The binder covered a patch of bacterial gamma-glutamylcyclotransferase where several strands met neighboring loops and helices. Nonpolar side chains, prolines among them, shared this surface with charged and polar groups.

Target sequence: MKHPKVWTFFYGSYINLNVLHQVDLVPEHYEVARLNGFDIQIRPLANLVRSDQHCVYGIVATATHDELKRLYAHAEHVLGGVYLPEAVLTVTPDRAIRPALCYISPSMNTKPAANDYIDRIVGPARKFGFPTWYIDRLERFRP

Starting binder, an 85-residue minibinder: LIEMVSELEEEIRSLSDEEGQRRLAAILARLKEVSPKLFEEFRIRLIWAHFYFFDERAGGFPREAELGWKEFEMVARELIEALRQ

This is the structural model for those sequences.
């Protein structure tokens, strides 16, 4: 039986489709997108804070509730981070508004990010054509 | 095509959003015909930089608008160099 799919905005290591495939999440649809009004922090994992001066680049991808539950249960178990869904409005390259779920951690303890974790975000970010100033911003989180 | 890209890069800061959009669309259509490979490489980069500039200018954010048109300048010059090869 087919389960409903929702758009979800990924901005961390899950922008790498290979990573999603490794956890059996194969999006039926995906597209690059921008989220205004938030700023990325990677300390130690990717997270968002509200900011009227910044934006975040990522992908929107379709996923079922079960896929998302599995994905973020894994994050909690292995990484110790609790991520909770929030409704957001993303902008696609065609200037269309795409409503999506966005998982944000309310309680991440600040620590330096690992270099290989940053690599897993920066690599796909370059391949997706994110602006160079945004790539430079991601790089500043390296320890 | 090189002339179209060069002219938009030089003029982007003075164009209206509507005129900028028309100029970019013409460039992308022409680029797709001339080189599908370069179209795939540059399309998203051009679009993101271009509309970021206009969106941030319209919102009254000059620092962010500057990031946009400088990014567009860089990407446009890379595209022109690729087209000359």
């Amino acid at each position: 039986m087919k389960h409903p799919k929702v758009w979800t905005f990924f901005y961390g290591s899950y922008i790498n489709l290979n990573v999603l495939h490794q956890v059996d999440l194969v999006p039926e649809h995906y597209e690059v997108a921008r989220l205004n009004g938030f700023d990325i922090q990677i300390r130690p994992l990717a997270n968002l804070v509200r900011s009227d001066q910044h934006c975040v680049y990522g992908i929107v991808a379709t996923a079922t509730h079960d896929e998302l539950k599995r994905l973020y249960a894994h994050a909690e178990h292995v990484l110790g981070g609790v991520y909770l869904p929030e409704a957001v409005l993303t902008v696609t390259p065609d200037r269309a508004i795409r409503p999506a779920l966005c998982y944000i951690s309310p309680s991440m303890n600040t620590k330096p990010a690992a270099n290989d974790y940053i690599d897993r975000i920066v690599g796909p970010a370059r391949k997706f054509g994110f602006p160079t100033w945004y790539i430079d911003r991601l790089e500043r989180f390296r320890p | 095509l090189i002339e179209m890209v060069s002219e938009l890069e030089e003029e982007i800061r003075s164009l209206s959003d509507e005129e900028g959009q028309r100029r970019l669309a013409a460039i992308l259509a022409r680029l797709k015909e001339v080189s599908p490979k370069l179209f795939e490489e540059f399309r998203i980069r051009l679009i993101w930089a271009h509309f970021y500039f206009f969106d941030e200018r319209a919102g009254g954010f000059p620092r962010e608008a500057e990031l946009g048109w400088k990014e567009f300048e860089m990407v446009a010059r890379e595209l022109i160099e690729a087209l000359r090869q």

Every structure and outcome described here was computed, and none was measured.

The binder made most of its contacts through its third and fourth helices. Its W48 lay against target V32, A33, R34, Y57, T92 and P93, its D55 paired with target R34 and R95, and its E71 hydrogen-bonded to target T132. Each mutant was compared with the template, the best design up to that point.

The first mutant combined I to M at position 44 with E to N at position 71, and it ranked worse. Binder I44, in the third helix, had rested on target P93, while E71, in the fourth, had reached target T132. The shorter asparagine may have fallen short of T132, but the mutant could not be placed reliably and neither substitution could be singled out.

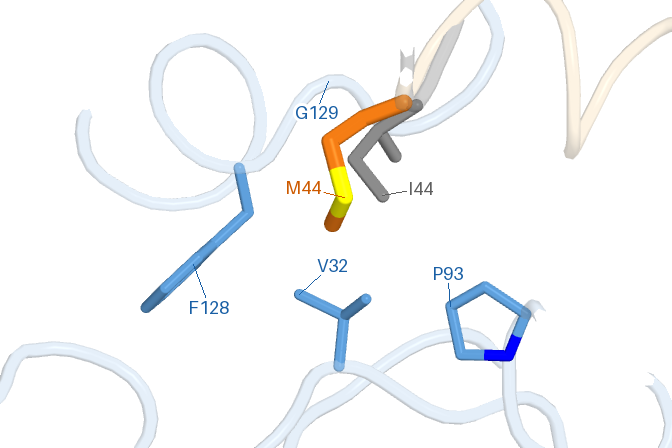
I to M at position 44, overlaid on the template pose near target V32, P93, F128 and G129, with the old side chain gray, the new one orange and target residues blue. Here and below, any dashes link polar atoms that lie close in one sampled model; the text follows the consensus of the predictions, so the two can differ.

D to E at position 55, together with E to V at position 71, came out behind in the prediction. Glutamate kept the charge that had paired binder D55 with target R34 and R95, whereas valine's side chain could not hydrogen-bond to target T132. The docking became uncertain, and either change could have been responsible.

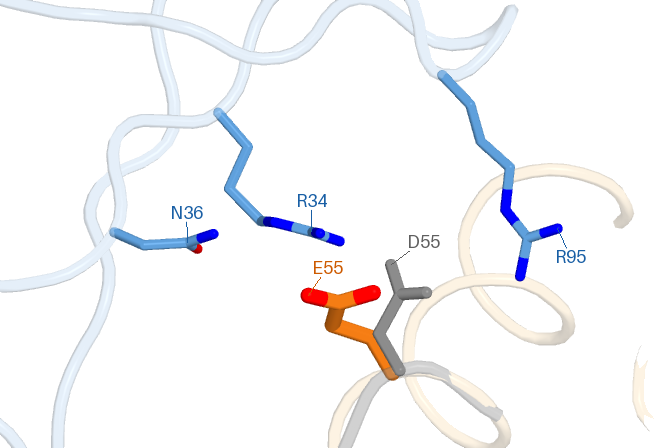
D to E at position 55, overlaid on the template pose near target R34, N36 and R95.

L to W at position 67 was computed to be unfavorable. The binder's leucine had leaned on target W133 from the fourth helix. No dependable complex emerged with tryptophan, perhaps because a second indole was too bulky for that space.

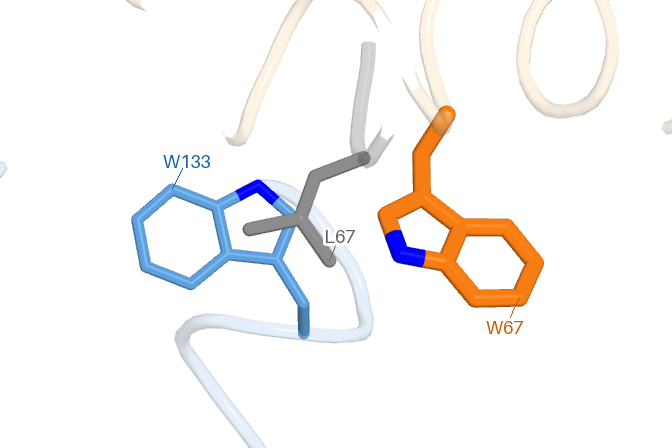
L to W at position 67, beside target W133.

With R to T at position 43, the design ranked worse. Binder R43, in the third helix, had only grazed target D94, yet its replacement left the binding mode unresolved. So light a contact explained little, although a positive charge near that aspartate may have helped.

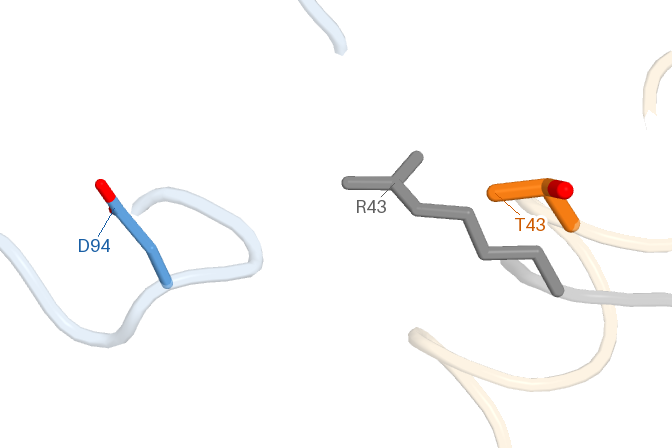
R to T at position 43, beside target D94.

G to R at position 59 ranked about level with the template. The glycine, at the end of the binder's third helix, had made no lasting contact, and the arginine reached out to hydrogen-bond with the backbone of target D52. Binder E71 also picked up target W133. These additions brought no clear gain, and the substitution was not kept.

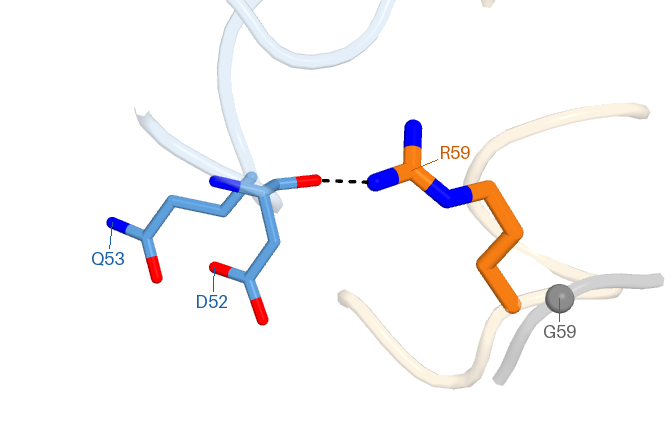
G to R at position 59, near target D52 and Q53.

Pairing R to L at position 43 with F to H at position 51 put the mutant behind in the prediction. It removed the positive charge near target D94 and altered the ring that had lain against target R95. With no trustworthy pose, the two effects could not be separated.

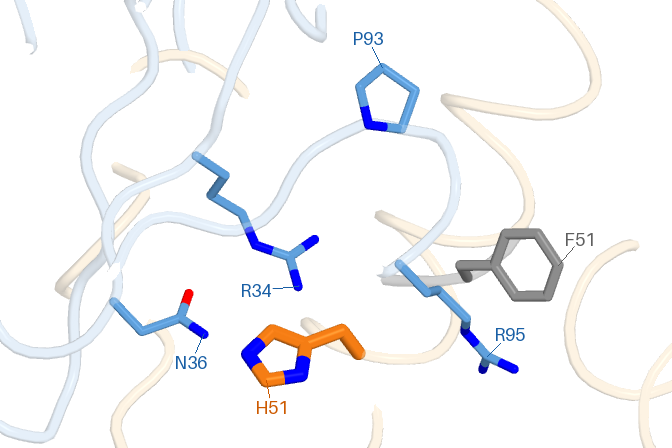
F to H at position 51, overlaid on the template pose near target R34, N36, P93 and R95.

F to D at position 51 and M to Q at position 74 together came out ahead in the prediction. In the binder's third helix, D51 formed a salt bridge with target R95, which the phenylalanine had simply rested against. In the fourth, Q74 only brushed target T132, where methionine had made fuller contact. Binder F61 also gained target C55, and E71 gained W133. The charge pair was a plausible source of the improvement, though neither substitution was tested alone. This mutant became the template.

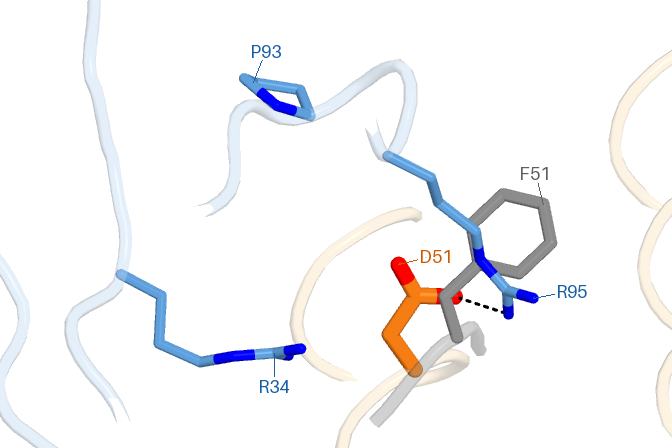
F to D at position 51, near target R34, P93 and R95.

R to W at position 45 ranked far worse. Binder R45, in the third helix, had lain against target G129, and the mutant had no well-defined placement. A glycine lets a partner approach the backbone closely, which may have suited a flexible chain better than a rigid ring.

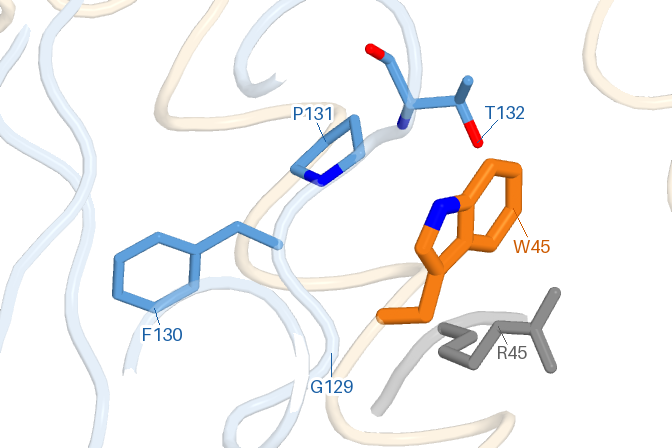
R to W at position 45, overlaid on the template pose near target G129, F130, P131 and T132.

The combination of Y to F at position 52 and E to I at position 71 was computed to be strongly unfavorable. Both binder residues had touched target W133, and E71 had also bonded to the side chain and backbone of T132. The mutant lacked both the tyrosine hydroxyl and the carboxylate, and it did not dock convincingly. How the cost was divided remained unknown.

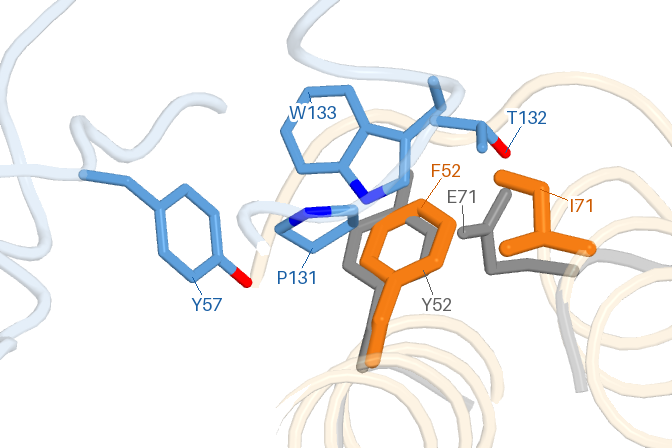
E to I at position 71 and Y to F at position 52, near target Y57, P131, T132 and W133.

On its own, E to Q at position 71 ranked worse. The glutamine preserved the hydrogen bonds to target T132 and the contact with P131, but no longer met W133. Elsewhere, binder D17 lost its salt bridge to target R95, and binder W48 traded target T92 and P131 for F130. Hydrogen bonding alone was apparently not enough, perhaps because a charged acceptor held T132 more firmly.

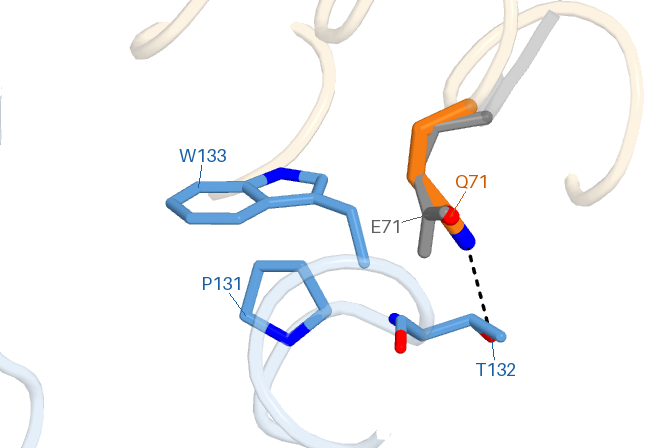
E to Q at position 71, near target P131, T132 and W133.

R to A at position 45, made alongside R to N at position 63, came out behind in the prediction. Binder A45 scarcely reached target G129, and N63, in the fourth helix, gave up the arginine's faint contact with target Q53. Binder D51 gained a salt bridge to target R34, but W48 lost target T92 and F61 lost C55. The complex was still well defined, suggesting that a small residue could fit at 45, though either substitution might have caused the decline.

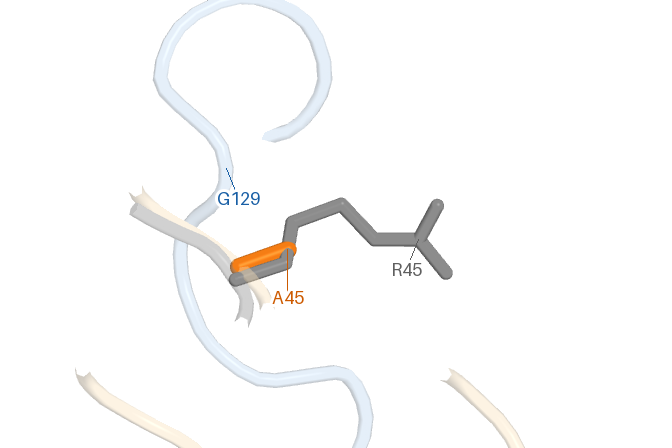
R to A at position 45, beside target G129.

A mutant with H in place of R at position 45 ranked far worse. The arginine's contact with target G129 gave way to an uncertain binding mode. Histidine is much smaller than tryptophan, so ring shape or lost charge seemed a likelier cause than bulk alone.

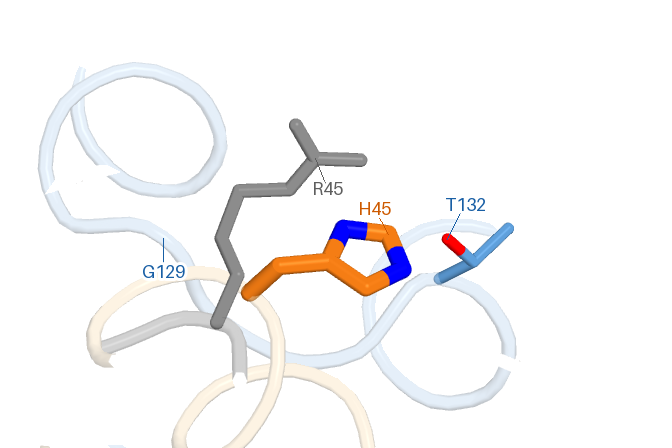
R to H at position 45, overlaid on the template pose near target G129 and T132.

W to M at position 48 fell far behind in the prediction. From the binder's third helix, the indole had spanned target V32, A33, R34, Y57, T92, P93 and P131. The mutant found no reliable pose, probably because a thin, flexible side chain could not cover that broad site.

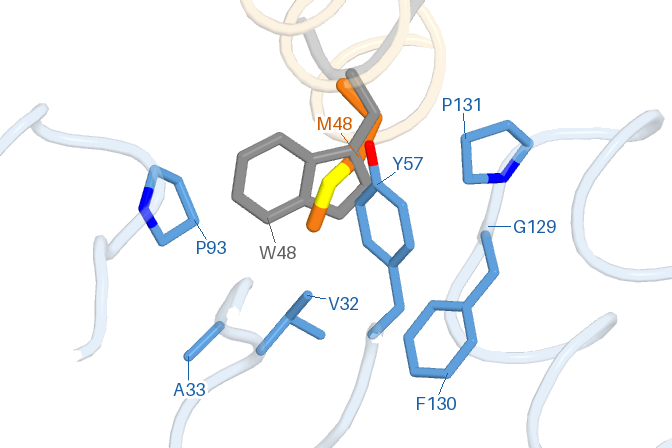
W to M at position 48, among target V32, A33, Y57, P93, G129, F130 and P131.

E to A at position 71 was computed to be unfavorable. The alanine kept only a trace of contact with target W133 and none with P131 or T132. The binder stayed docked, with its Y52, F61 and E64 finding target C55, D52 and Q53, respectively, but these contacts apparently did not make up for the missing glutamate.

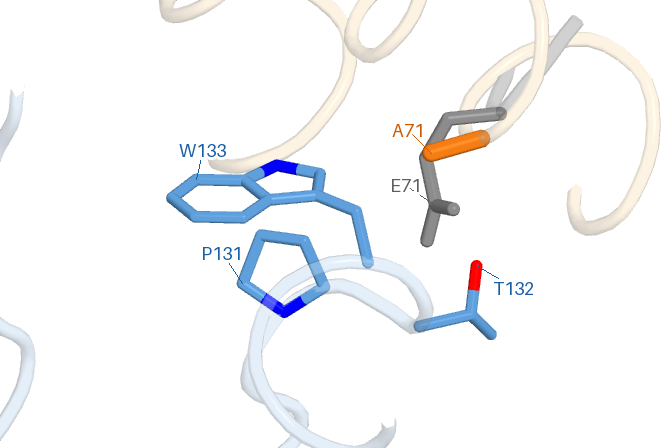
E to A at position 71, near target P131, T132 and W133.

G to R at position 59, now on the template carrying D51 and Q74, ranked far better. As before, the arginine hydrogen-bonded to the backbone of target D52, where glycine had offered nothing. This time binder Y52 also gained target C55, binder D55 paired with target R95, and binder L67 met target W133, while F61 left C55. The same substitution had been neutral earlier, so its value appeared to depend on the surrounding sequence, for reasons the shared hydrogen bond did not explain. This mutant became the template.

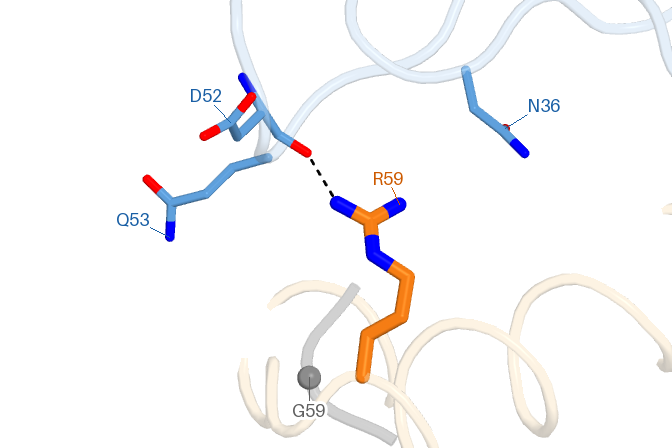
G to R at position 59, near target N36, D52 and Q53.

Y to T at position 52 with E to K at position 71 came out far behind in the prediction. One substitution removed the binder's ring from target C55 and W133, and the other reversed the charge facing target T132. Either could have accounted for the failure to settle into a clear pose.

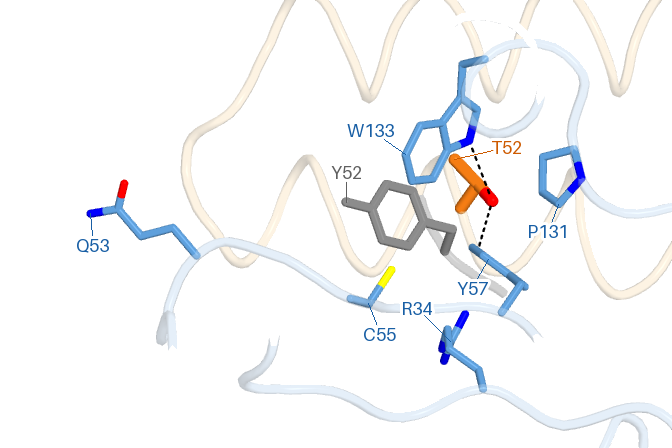
Y to T at position 52, near target R34, Q53, C55, Y57, P131 and W133.

E to Q at position 56 was computed to be favorable. The glutamate, in the binder's third helix, had hardly touched target Q53, whereas the glutamine hydrogen-bonded to its backbone. An amide can donate a hydrogen bond, and losing the negative charge may also have eased the approach to target D52. Binder F61 gained that aspartate, and binder E64 met target Q53 and formed a salt bridge with R137, although binder D55 lost target R95. The substitution was carried into the template.

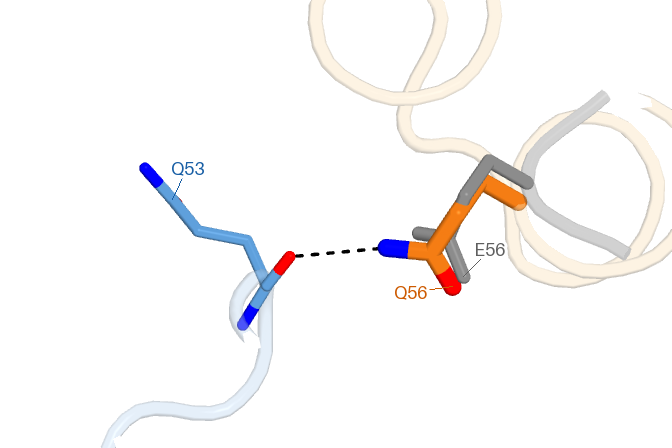
E to Q at position 56, beside target Q53.

R to F at position 45 ranked far worse. Like tryptophan and histidine, phenylalanine left the complex poorly defined, which strengthened the inference that rings did not suit the close approach to target G129.

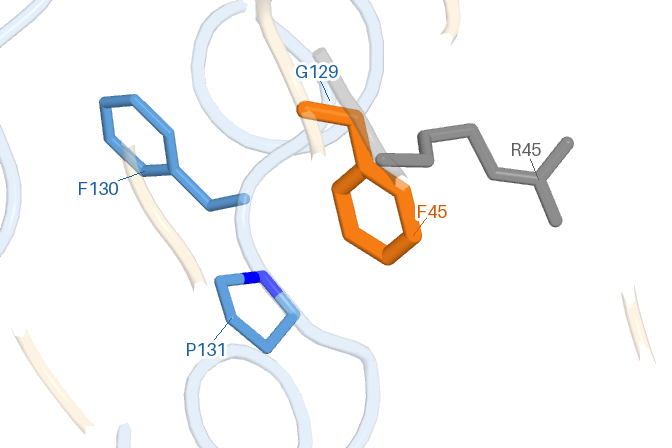
R to F at position 45, overlaid on the template pose near target G129, F130 and P131.

W to Y at position 48 was computed to be roughly neutral. The tyrosine kept target V32, Y57 and P131, added F130 and hydrogen-bonded to the backbone of A33, but gave up R34, T92 and P93. Binder D51 also gained a salt bridge to target R34. Unlike methionine, another aromatic ring seemed able to serve here, but the template kept its tryptophan.

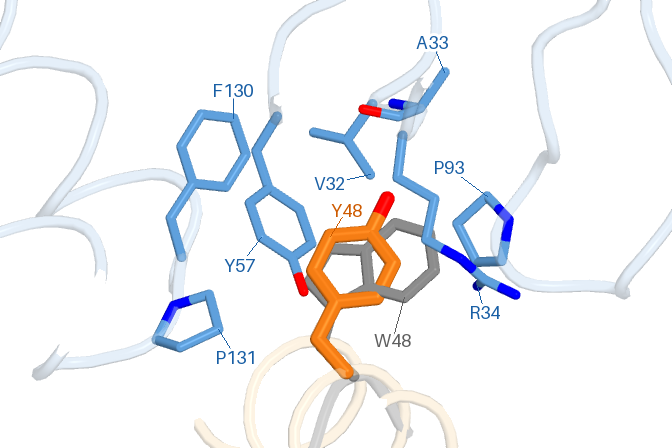
W to Y at position 48, among target V32, A33, R34, Y57, P93, F130 and P131.

The best design overall carried F to D at position 51, E to Q at position 56, G to R at position 59 and M to Q at position 74. It ranked far better than the starting binder, and its interface was predicted with confidence.

Final binder: LIEMVSELEEEIRSLSDEEGQRRLAAILARLKEVSPKLFEEFRIRLIWAHDYFFDQRARGFPREAELGWKEFEQVARELIEALRQ

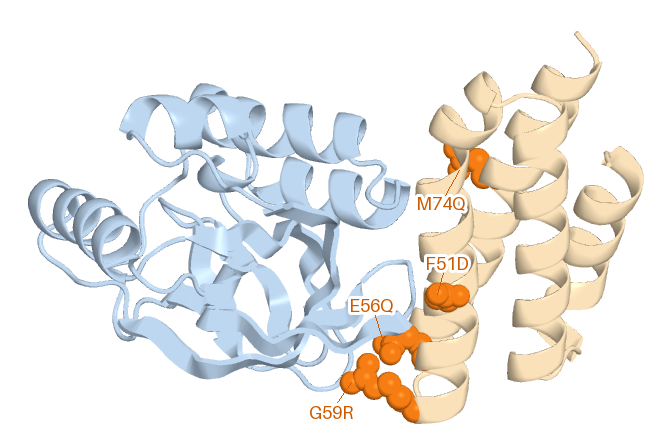
The final complex, with the target pale blue, the binder pale orange and the side chains that differ from the start as orange spheres.

Against this target, the predictions favored a broad aromatic residue, W or Y, at binder position 48, facing target V32, Y57 and P131. They favored glutamate at 71 for target T132, and leucine over tryptophan at 67 beside W133. Binder Y52 also lay against W133, though it was never changed alone. Target R34 and R95 were met by aspartates at binder positions 55 and 51, the latter introduced together with Q74. On that background, R59 and Q56 improved the design while bonding to the backbone of target D52 and Q53. Arginine was preferred at 45, against target G129, and at 43, which paired with target D94 in the final model. The changes the predictions most clearly counted against were a ring at 45, methionine at 48 and, less severely, the loss of glutamate at 71.